The starting design is a nanobody that lies across a largely helical face of its target, an acetyltransferase from Synechococcales (the sequence may be just one domain of it).

Target: MTEQTSQAPSIEELIETITELTAYRERLFDDVVGLGKKLRLSQKKIDATIKEHPELTRIDEILTQLKLQRDTQESQA

Starting nanobody: EVQLVESGGGLVQAGGSLRLSCAASGFTFSKYMMTWYRQAPGKEREWVAAIFATGGTMYADSVKGRFTISRDNSKNTVYLQMNSLKPEDTAVYYCNVDLRGRGGQVQSYWGQGTQVTVSS

A model of the two together, with the target as the first chain:
Amino acid sequence: MTEQTSQAPSIEELIETITELTAYRERLFDDVVGLGKKLRLSQKKIDATIKEHPELTRIDEILTQLKLQRDTQESQA
Amino acid sequence: EVQLVESGGGLVQAGGSLRLSCAASGFTFSKYMMTWYRQAPGKEREWVAAIFATGGTMYADSVKGRFTISRDNSKNTVYLQMNSLKPEDTAVYYCNVDLRGRGGQVQSYWGQGTQVTVSS
């Protein structure tokens, strides 16, 4: 018999994690833009780099899932 | 030094099961959310499941009801039990942690991955 562990995370844990990963996303975004300007890339190239950036894409995906989970749990509270 | 080492991948027929492990070291394991991602050939890496420090879990819709994430803090290990496997589950599976370093800045750490291949 498989026991545990299909419990929802607490709202507090969700909010804390969303806050931390949002701050990380903002820092990473600023670093990518800053590096692009230091290398004298056009704005168009900087925008393409952001869109194709694997770590920004990963963080955006998990933030979307965390926010959906938070919103679902809050509508049921 | 933070290290994450995945194991347990292999070749299995559709409908079968595998259990992945990720052994962690170099940080206070019990305080952090642990996450599994996967990447199939020609596709972007996608989120699979997460387990929070206090044991709460989240799953991607594509794996709900088939996969179970768990952790054993005494062994610094996170697990992914994969049941009812389908060919579309074929991918390299990665363990991940995002740690707060000094000054509160997050750093991402990844294992090398373990291959899961599901034949029809």
């Amino acid at each position: 018999m498989t026991e545990q562990t299909s419990q929802a995370p607490s709202i507090e844990e969700l909010i804390e994690t969303i806050t931390e990963l949002t701050a990380y996303r903002e820092r990473l975004f600023d670093d990518v833009v800053g590096l692009g300007k230091k290398l004298r890339l056009s704005q168009k190239k900087i925008d393409a780099t952001i869109k194709e950036h694997p770590e920004l894409t990963r963080i955006d995906e998990i933030l979307t899932q965390l926010k959906l989970q938070r919103d679902t749990q809050e509508s049921q509270a | 030094e933070v290290q994450l080492v995945e194991s347990g991948g292999g070749l299995v027929q559709a409908g079968g099961s595998l259990r992945l492990s990720c052994a962690a070291s170099g940080f206070t394991f019990s305080k952090y959310m642990m996450t599994w991602y996967r990447q199939a050939p020609g596709k972007e890496r996608e989120w699979v499941a997460a387990i929070f420090a206090t044991g709460g879990t989240m799953y991607a819709d594509s794996v709900k009801g088939r996969f179970t994430i768990s952790r054993d803090n005494s062994k610094n290990t996170v697990y992914l039990q994969m049941n009812s496997l389908k060919p579309e589950d074929t991918a390299v599976y990665y363990c991940n942690v995002d740690l707060r370093g000094r000054g509160g800045q997050v750093q991402s750490y990844w294992g090398q991955g373990t291959q899961v291949t599901v034949s029809s």

Numbering is sequential along each chain, not an antibody scheme. All structures here are computed, and every change in binding is a prediction, not a measurement.

In the nanobody's CDR2, Phe52 rests among target Pro9, Glu13, Leu14, Thr17 and Leu66, with Met58 alongside, while Thr54 and Thr57 hydrogen-bond to the target around Gln7 and Glu13. In CDR3, Asp98 and Arg100 form salt bridges with target Arg58 and Glu20, and Val106 leans against target Tyr24. Framework Tyr37 and Trp110 also touch target Arg58. Each variant is built on, and compared with, the best design so far, which I call the template.

## Phe52→Leu with Gln105→Tyr

Owing to Phe52→Leu and Gln105→Tyr together, the complex is predicted to weaken. The nanobody docks differently: Leu52 lies against target Asp60, away from the phenylalanine's patch, and Tyr105 only grazes target Ile15 and Thr19, where the glutamine had hydrogen-bonded to target Arg27. The starting design remains the template.

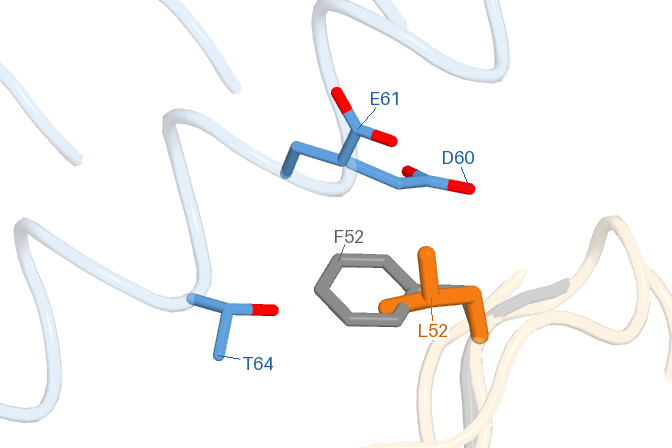
Phe52→Leu near target Asp60, Glu61 and Thr64, the earlier binder overlaid on the variant's pose, with the old side chain gray, the new one orange and target residues blue. Each close-up shows one of several predicted models, with close polar atoms joined by dashes; the text goes by what most predictions agree on, which may be fewer bonds.

## Phe52→Leu

Following Phe52→Leu alone, the target is expected to be bound far worse than by the template. The variant has no reliable placement, so there are no new contacts to read. In this background, a smaller side chain may not hold the patch between target Pro9 and Leu66.

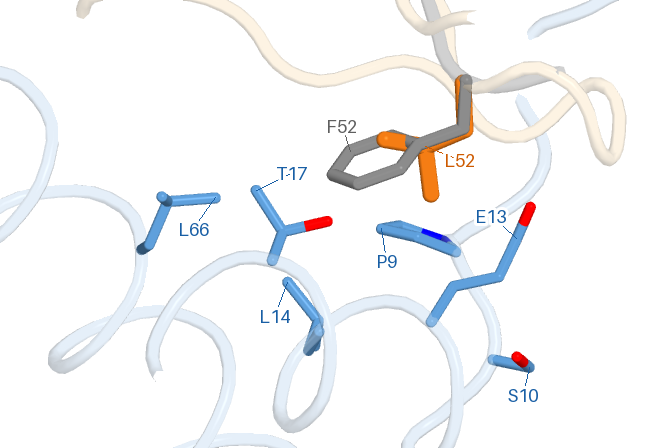
Phe52→Leu overlaid on the template's pose, with target Pro9, Glu13, Leu14, Thr17 and Leu66.

## Phe52→Tyr with Asp98→Tyr

Under Phe52→Tyr and Asp98→Tyr, predicted binding is far worse, again without a dependable pose. The first mutation brings a hydroxyl to a mostly nonpolar patch, and the second removes the charge that paired with target Arg58. Either could be responsible, and neither is kept.

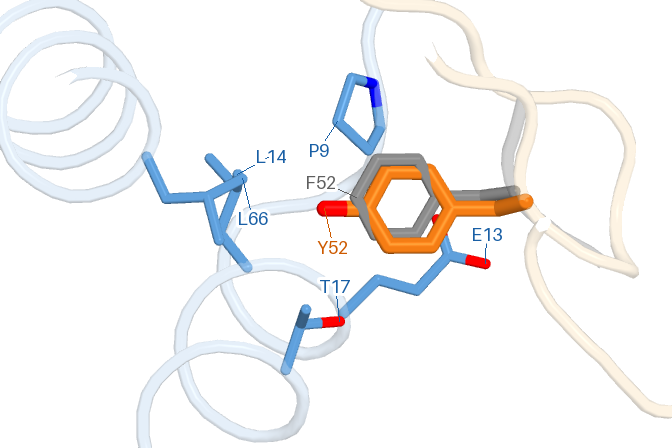
Phe52→Tyr with target Pro9, Glu13, Leu14, Thr17 and Leu66.

## Thr54→Arg with Gln105→Tyr

For the variant with Thr54→Arg and Gln105→Tyr, the modelled interface binds better. Arg54 still touches target Glu13 and keeps a backbone hydrogen bond to it, though the threonine's side-chain bond and its link to target Gln7 go. Tyr105 contacts and hydrogen-bonds to target Arg27 as the glutamine did.

The contacts show no obvious gain, and the nanobody's Asn96 even loses its bond to target Arg58. Positive charge beside an acidic stretch of helix may help, but this variant cannot separate the two mutations. Both enter the template.

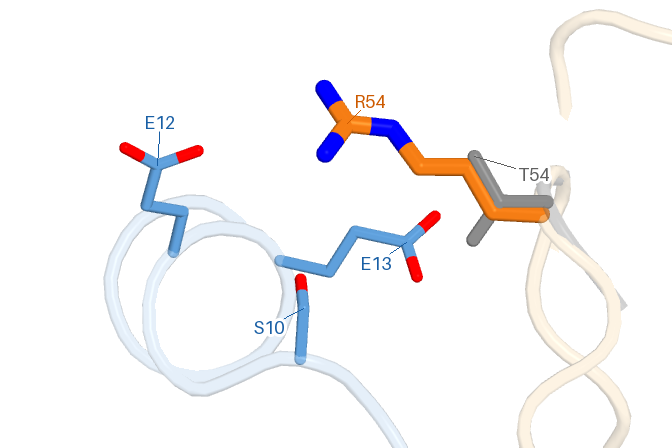
Thr54→Arg beside target Ser10, Glu12 and Glu13.

## Asn96→Glu

Owing to Asn96→Glu, the computed complex weakens. The asparagine only brushed target Arg58, whereas the glutamate forms a salt bridge with it. However, the nanobody's Asp98 now sits close to target Glu55, so crowding of negative charge may outweigh the new pairing. Asn96 stays.

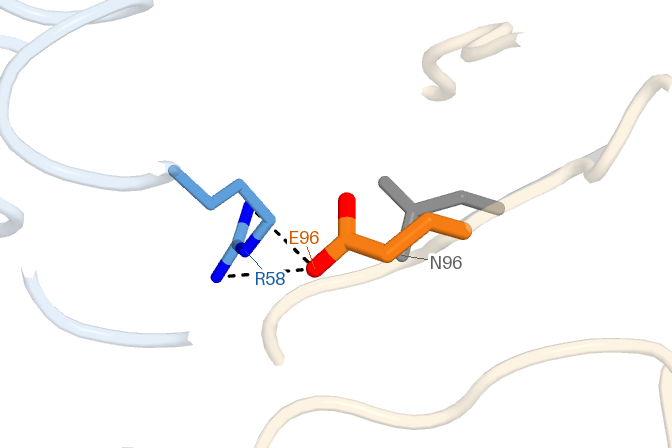
Asn96→Glu with target Arg58.

## Val106→Ser with Ser108→Asp

Following Val106→Ser and Ser108→Asp, predicted binding falls far below the template's, and the pose shifts. Ser106 has no stable contact to replace the valine's with target Tyr24. Asp108 turns a hydrogen bond with target Arg58 into a salt bridge, but presses against the like-charged target Glu55. Lost nonpolar contact and repulsion are both plausible causes, and the pair is dropped.

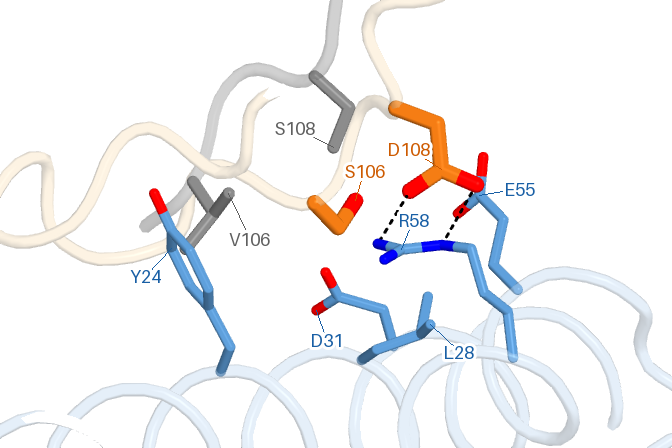
Val106→Ser and Ser108→Asp with target Tyr24, Leu28, Asp31, Glu55 and Arg58.

## Phe52→Val

Under Phe52→Val, binding is predicted to be far worse. Valine still touches target Pro9 and Glu13 but no longer reaches Leu14, Thr17 or Leu66. The nanobody shifts, and its Arg100 loses the salt bridge to target Glu20. Valine is probably too short to span this patch, and the template is unchanged.

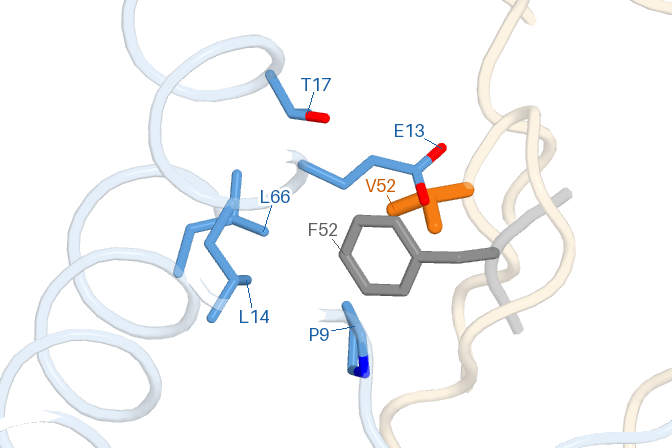
Phe52→Val with target Pro9, Glu13, Leu14, Thr17 and Leu66.

## Arg54→Ser with Met58→Ser

For the variant with Arg54→Ser and Met58→Ser, the computed interface binds far worse. The serines hydrogen-bond to target Glu13 and Gln69, respectively, but the methionine's contacts with target Pro9, Gln65 and Leu66 vanish. The pose moves and the nanobody's Phe52 also leaves target Leu66. Small polar groups seem a poor exchange for long side chains, though the blame cannot be divided. Neither is kept.

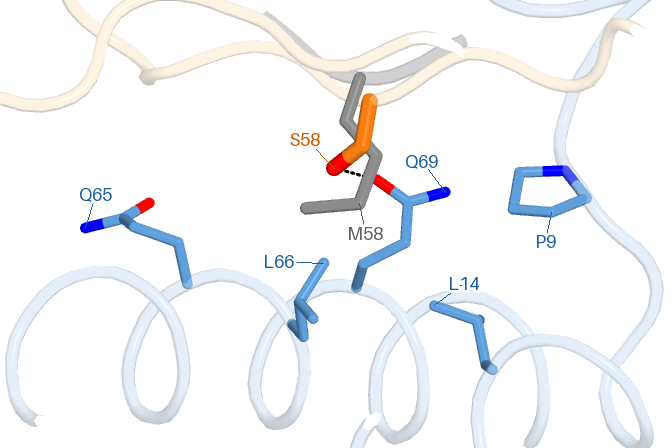
Met58→Ser with target Pro9, Leu14, Gln65, Leu66 and Gln69.

## Gly104→Tyr

Owing to Gly104→Tyr, the complex is expected to weaken. The glycine skimmed target Ala23, Tyr24 and Arg27, and the tyrosine settles against Ala23, while the nanobody's Asp98 comes close to target Glu55. That repulsion, or the loss of glycine's flexibility in CDR3, may cost more than the ring adds. Gly104 stays.

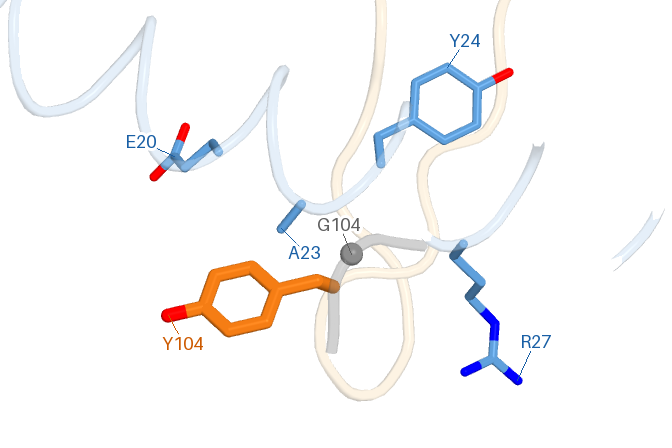
Gly104→Tyr with target Glu20, Ala23, Tyr24 and Arg27.

## Met58→Tyr

Following Met58→Tyr, the target is predicted to be bound far worse than by the template, and no trustworthy pose emerges. Methionine can bend to fit among target Pro9, Gln65, Leu66 and Gln69, which a broad, rigid ring presumably cannot. The mutation is dropped.

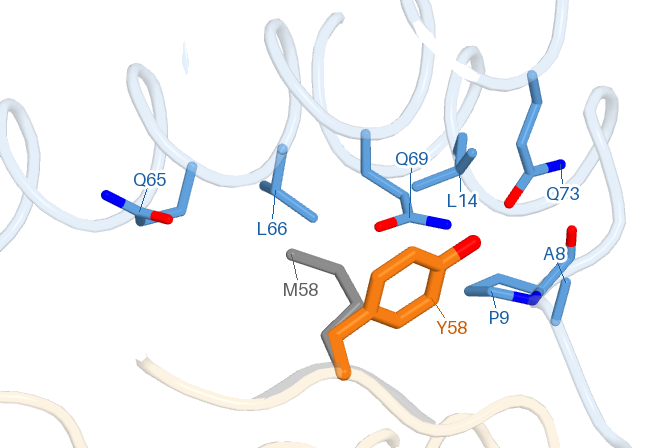
Met58→Tyr overlaid on the template's pose, with target Pro9, Gln65, Leu66 and Gln69.

## Gly56→His

Under Gly56→His, computed binding is far worse, with no convincing placement. The glycine passes lightly over target Gln7, Ala8 and Pro9. There may be no room for a ring here, or CDR2 may need a backbone conformation that favors glycine. The template keeps Gly56.

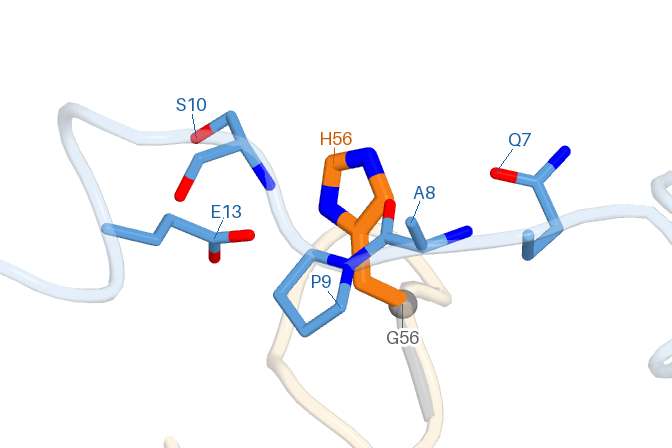
Gly56→His overlaid on the template's pose, with target Gln7, Ala8, Pro9, Ser10 and Glu13.

## Met58→Asn

For the Met58→Asn variant, the interface is predicted to bind far worse, and the pose is uncertain. Asparagine is shorter and more polar than methionine, so it is ill suited to covering target Pro9 and Leu66. Taken with serine and tyrosine, this suggests that the site wants length, flexibility and nonpolar character together. Met58 stays.

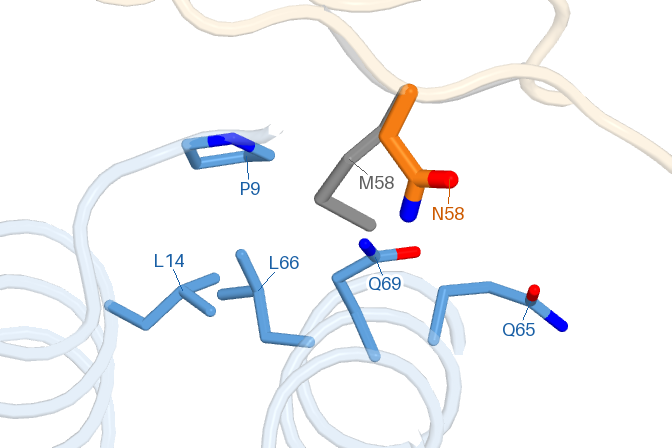
Met58→Asn overlaid on the template's pose, with target Pro9, Leu14, Gln65, Leu66 and Gln69.

## Phe52→Leu alongside Arg54 and Tyr105

Owing to Phe52→Leu on the current template, the modelled complex strengthens. Leucine keeps the phenylalanine's contacts with target Pro9, Glu13, Thr17 and Leu66, giving up Leu14, and the pose shifts. The nanobody's Arg54 now forms a salt bridge with target Glu16, its Gly56 backbone bonds to target Glu13, and its framework Arg19 pairs with target Glu3. Some contacts go, including those of nanobody Met33 with target Thr17 and nanobody Trp47 with target Glu61.

The earlier variant with Leu52 and Tyr105 differs from this one only in having threonine at 54, so leucine's benefit appears to depend on Arg54. Perhaps the smaller side chain lets CDR2 settle where the arginine can reach its partner. Leu52 joins the template.

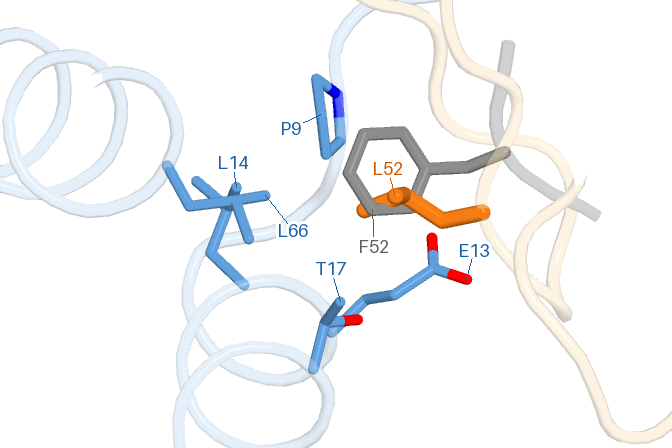
Phe52→Leu with target Pro9, Glu13, Leu14, Thr17 and Leu66.

## Arg54→Tyr

Following Arg54→Tyr, predicted binding drops far below the template's. The contacts with target Glu13 and Glu16 disappear and the nanobody docks elsewhere, with Tyr54 against target Asp47, Ile50 and Lys51. This supports the idea that the arginine's charge helps hold the Leu52 design in place. Arg54 is retained.

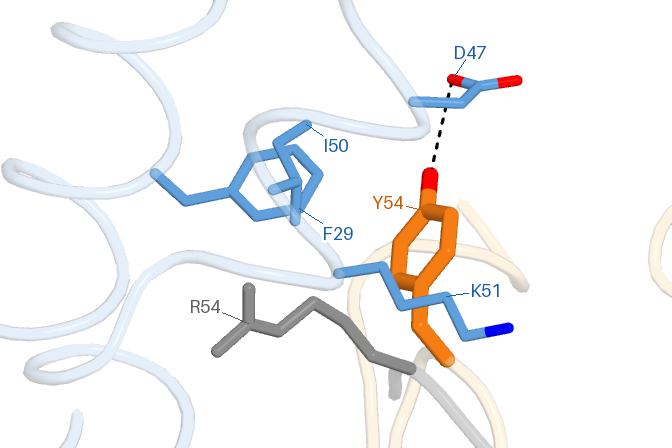
Arg54→Tyr with target Phe29, Asp47, Ile50 and Lys51, the earlier binder overlaid on the variant's pose.

## Arg54→Met with Ser108→Arg

Under Arg54→Met and Ser108→Arg, binding is expected to be far worse, and the nanobody again adopts another pose. Met54 lies against target Ile50 and Lys51. Arg108 abandons the serine's hydrogen bonds with target Tyr24 and Glu55, pairing with target Asp71 and Glu74 close to the like-charged Arg70. Losing the charge at 54 would fit the previous result, but the bulk at 108 may matter too. Neither is kept.

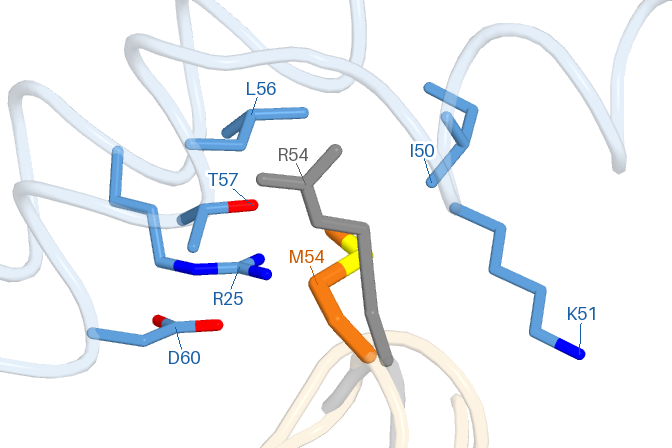
Arg54→Met with target Ile50, Lys51 and their surroundings, the earlier binder overlaid on the variant's pose.

## Thr57→Val

For the Thr57→Val variant, the modelled interface binds about as well as the template's. Valine keeps the contact with target Ser6 and the backbone pairing with target Gln7, replacing the hydroxyl's hydrogen bond with a nonpolar contact. The nanobody's Asp72 lets go of target Thr2 and Glu3. Shape and backbone seem to count for more than the hydroxyl, but without a gain Thr57 stays.

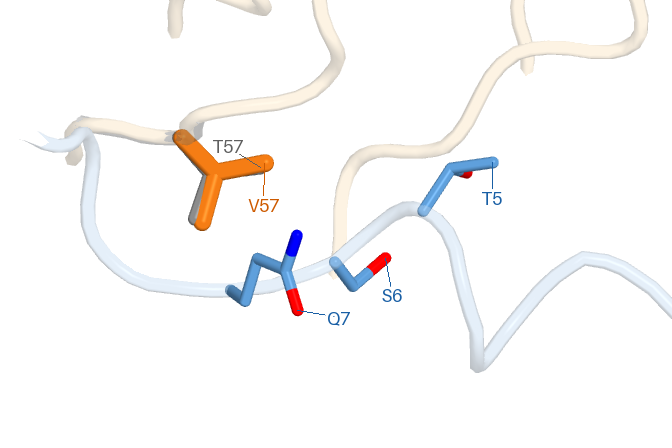
Thr57→Val with target Thr5, Ser6 and Gln7.

## Val106→Ile

Owing to Val106→Ile, the complex is predicted to weaken greatly. Valine nestles among target Tyr24, Arg27 and Leu28, whereas isoleucine touches only Tyr24. Farther off, the nanobody's Leu52 leaves target Thr17 and its Gly56 loses the bond to target Glu13. The extra carbon may overfill a snug site and disturb the wider fit. Val106 stays.

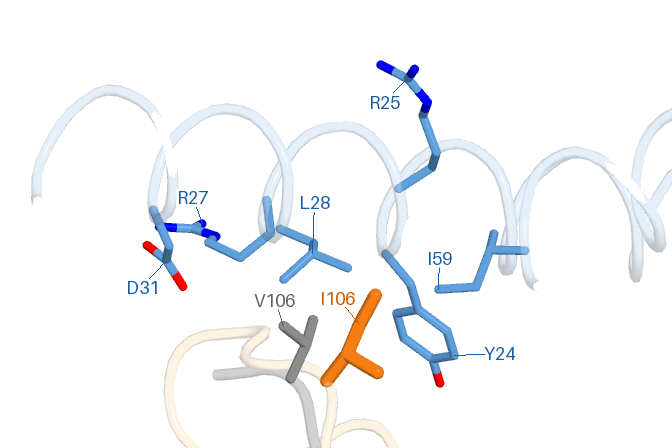
Val106→Ile with target Tyr24, Arg27, Leu28 and Asp31.

## Gly56→Tyr

Following Gly56→Tyr, the target is expected to be bound far worse than by the template, with no credible pose. The glycine's backbone now hydrogen-bonds to target Glu13, and a ring probably obstructs that close approach, much as histidine seemed not to fit earlier. The mutation is dropped.

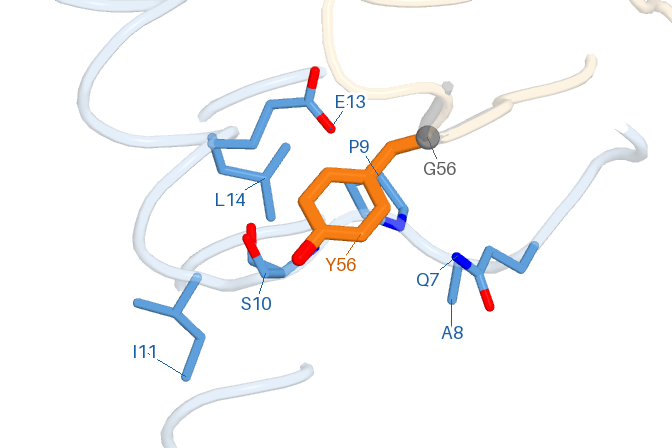
Gly56→Tyr overlaid on the template's pose, with target Gln7, Ala8, Pro9, Ser10 and Glu13.

## The resulting design and what the target wants

The best design carries Phe52→Leu, Thr54→Arg and Gln105→Tyr. It is predicted to bind far better than the starting nanobody, with a confidently modelled interface.

Final nanobody: EVQLVESGGGLVQAGGSLRLSCAASGFTFSKYMMTWYRQAPGKEREWVAAILARGGTMYADSVKGRFTISRDNSKNTVYLQMNSLKPEDTAVYYCNVDLRGRGGYVQSYWGQGTQVTVSS

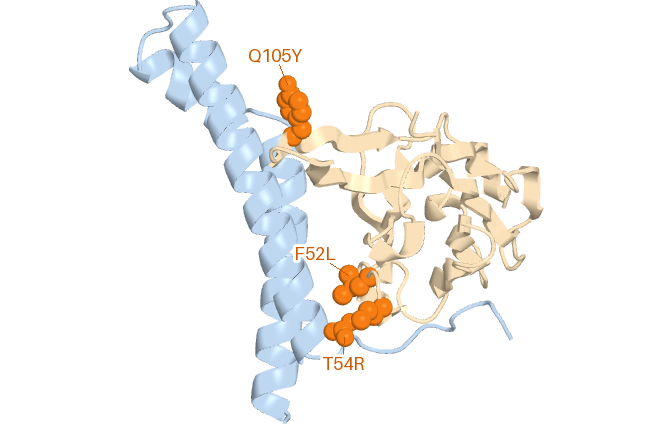
The whole final complex, with the target pale blue, the nanobody pale orange and the side chains that differ from the start as orange spheres.

The predictions favor a CDR2 fitted closely to the target's N-terminal loop and the helix that follows. That means a positive Arg54 facing target Glu13 and Glu16 and, provided it is there, a medium-sized nonpolar Leu52 over target Pro9, Thr17 and Leu66. Position 56 does best as glycine, and 58 as a flexible methionine against target Gln65, Leu66 and Gln69. Position 57 pairs through its backbone with target Gln7 and accepts threonine or valine.

In CDR3, they favor a compact Val106 among target Tyr24, Arg27 and Leu28, glycine at 104, and neutral Asn96 and Ser108 around target Arg58 and Glu55. The salt bridges from Asp98 to target Arg58 and Arg100 to target Glu20 persist, though neither is tested alone. Tyr105 makes no notable contact in the final model, so its value is unresolved.

The predictions argue against rings at 56, 58 or 104, short side chains at 52 or 58, uncharged replacements for Arg54, and extra bulk at 106. They also discourage more acid near target Arg58, where a new salt bridge comes with the target's own Glu55 close by.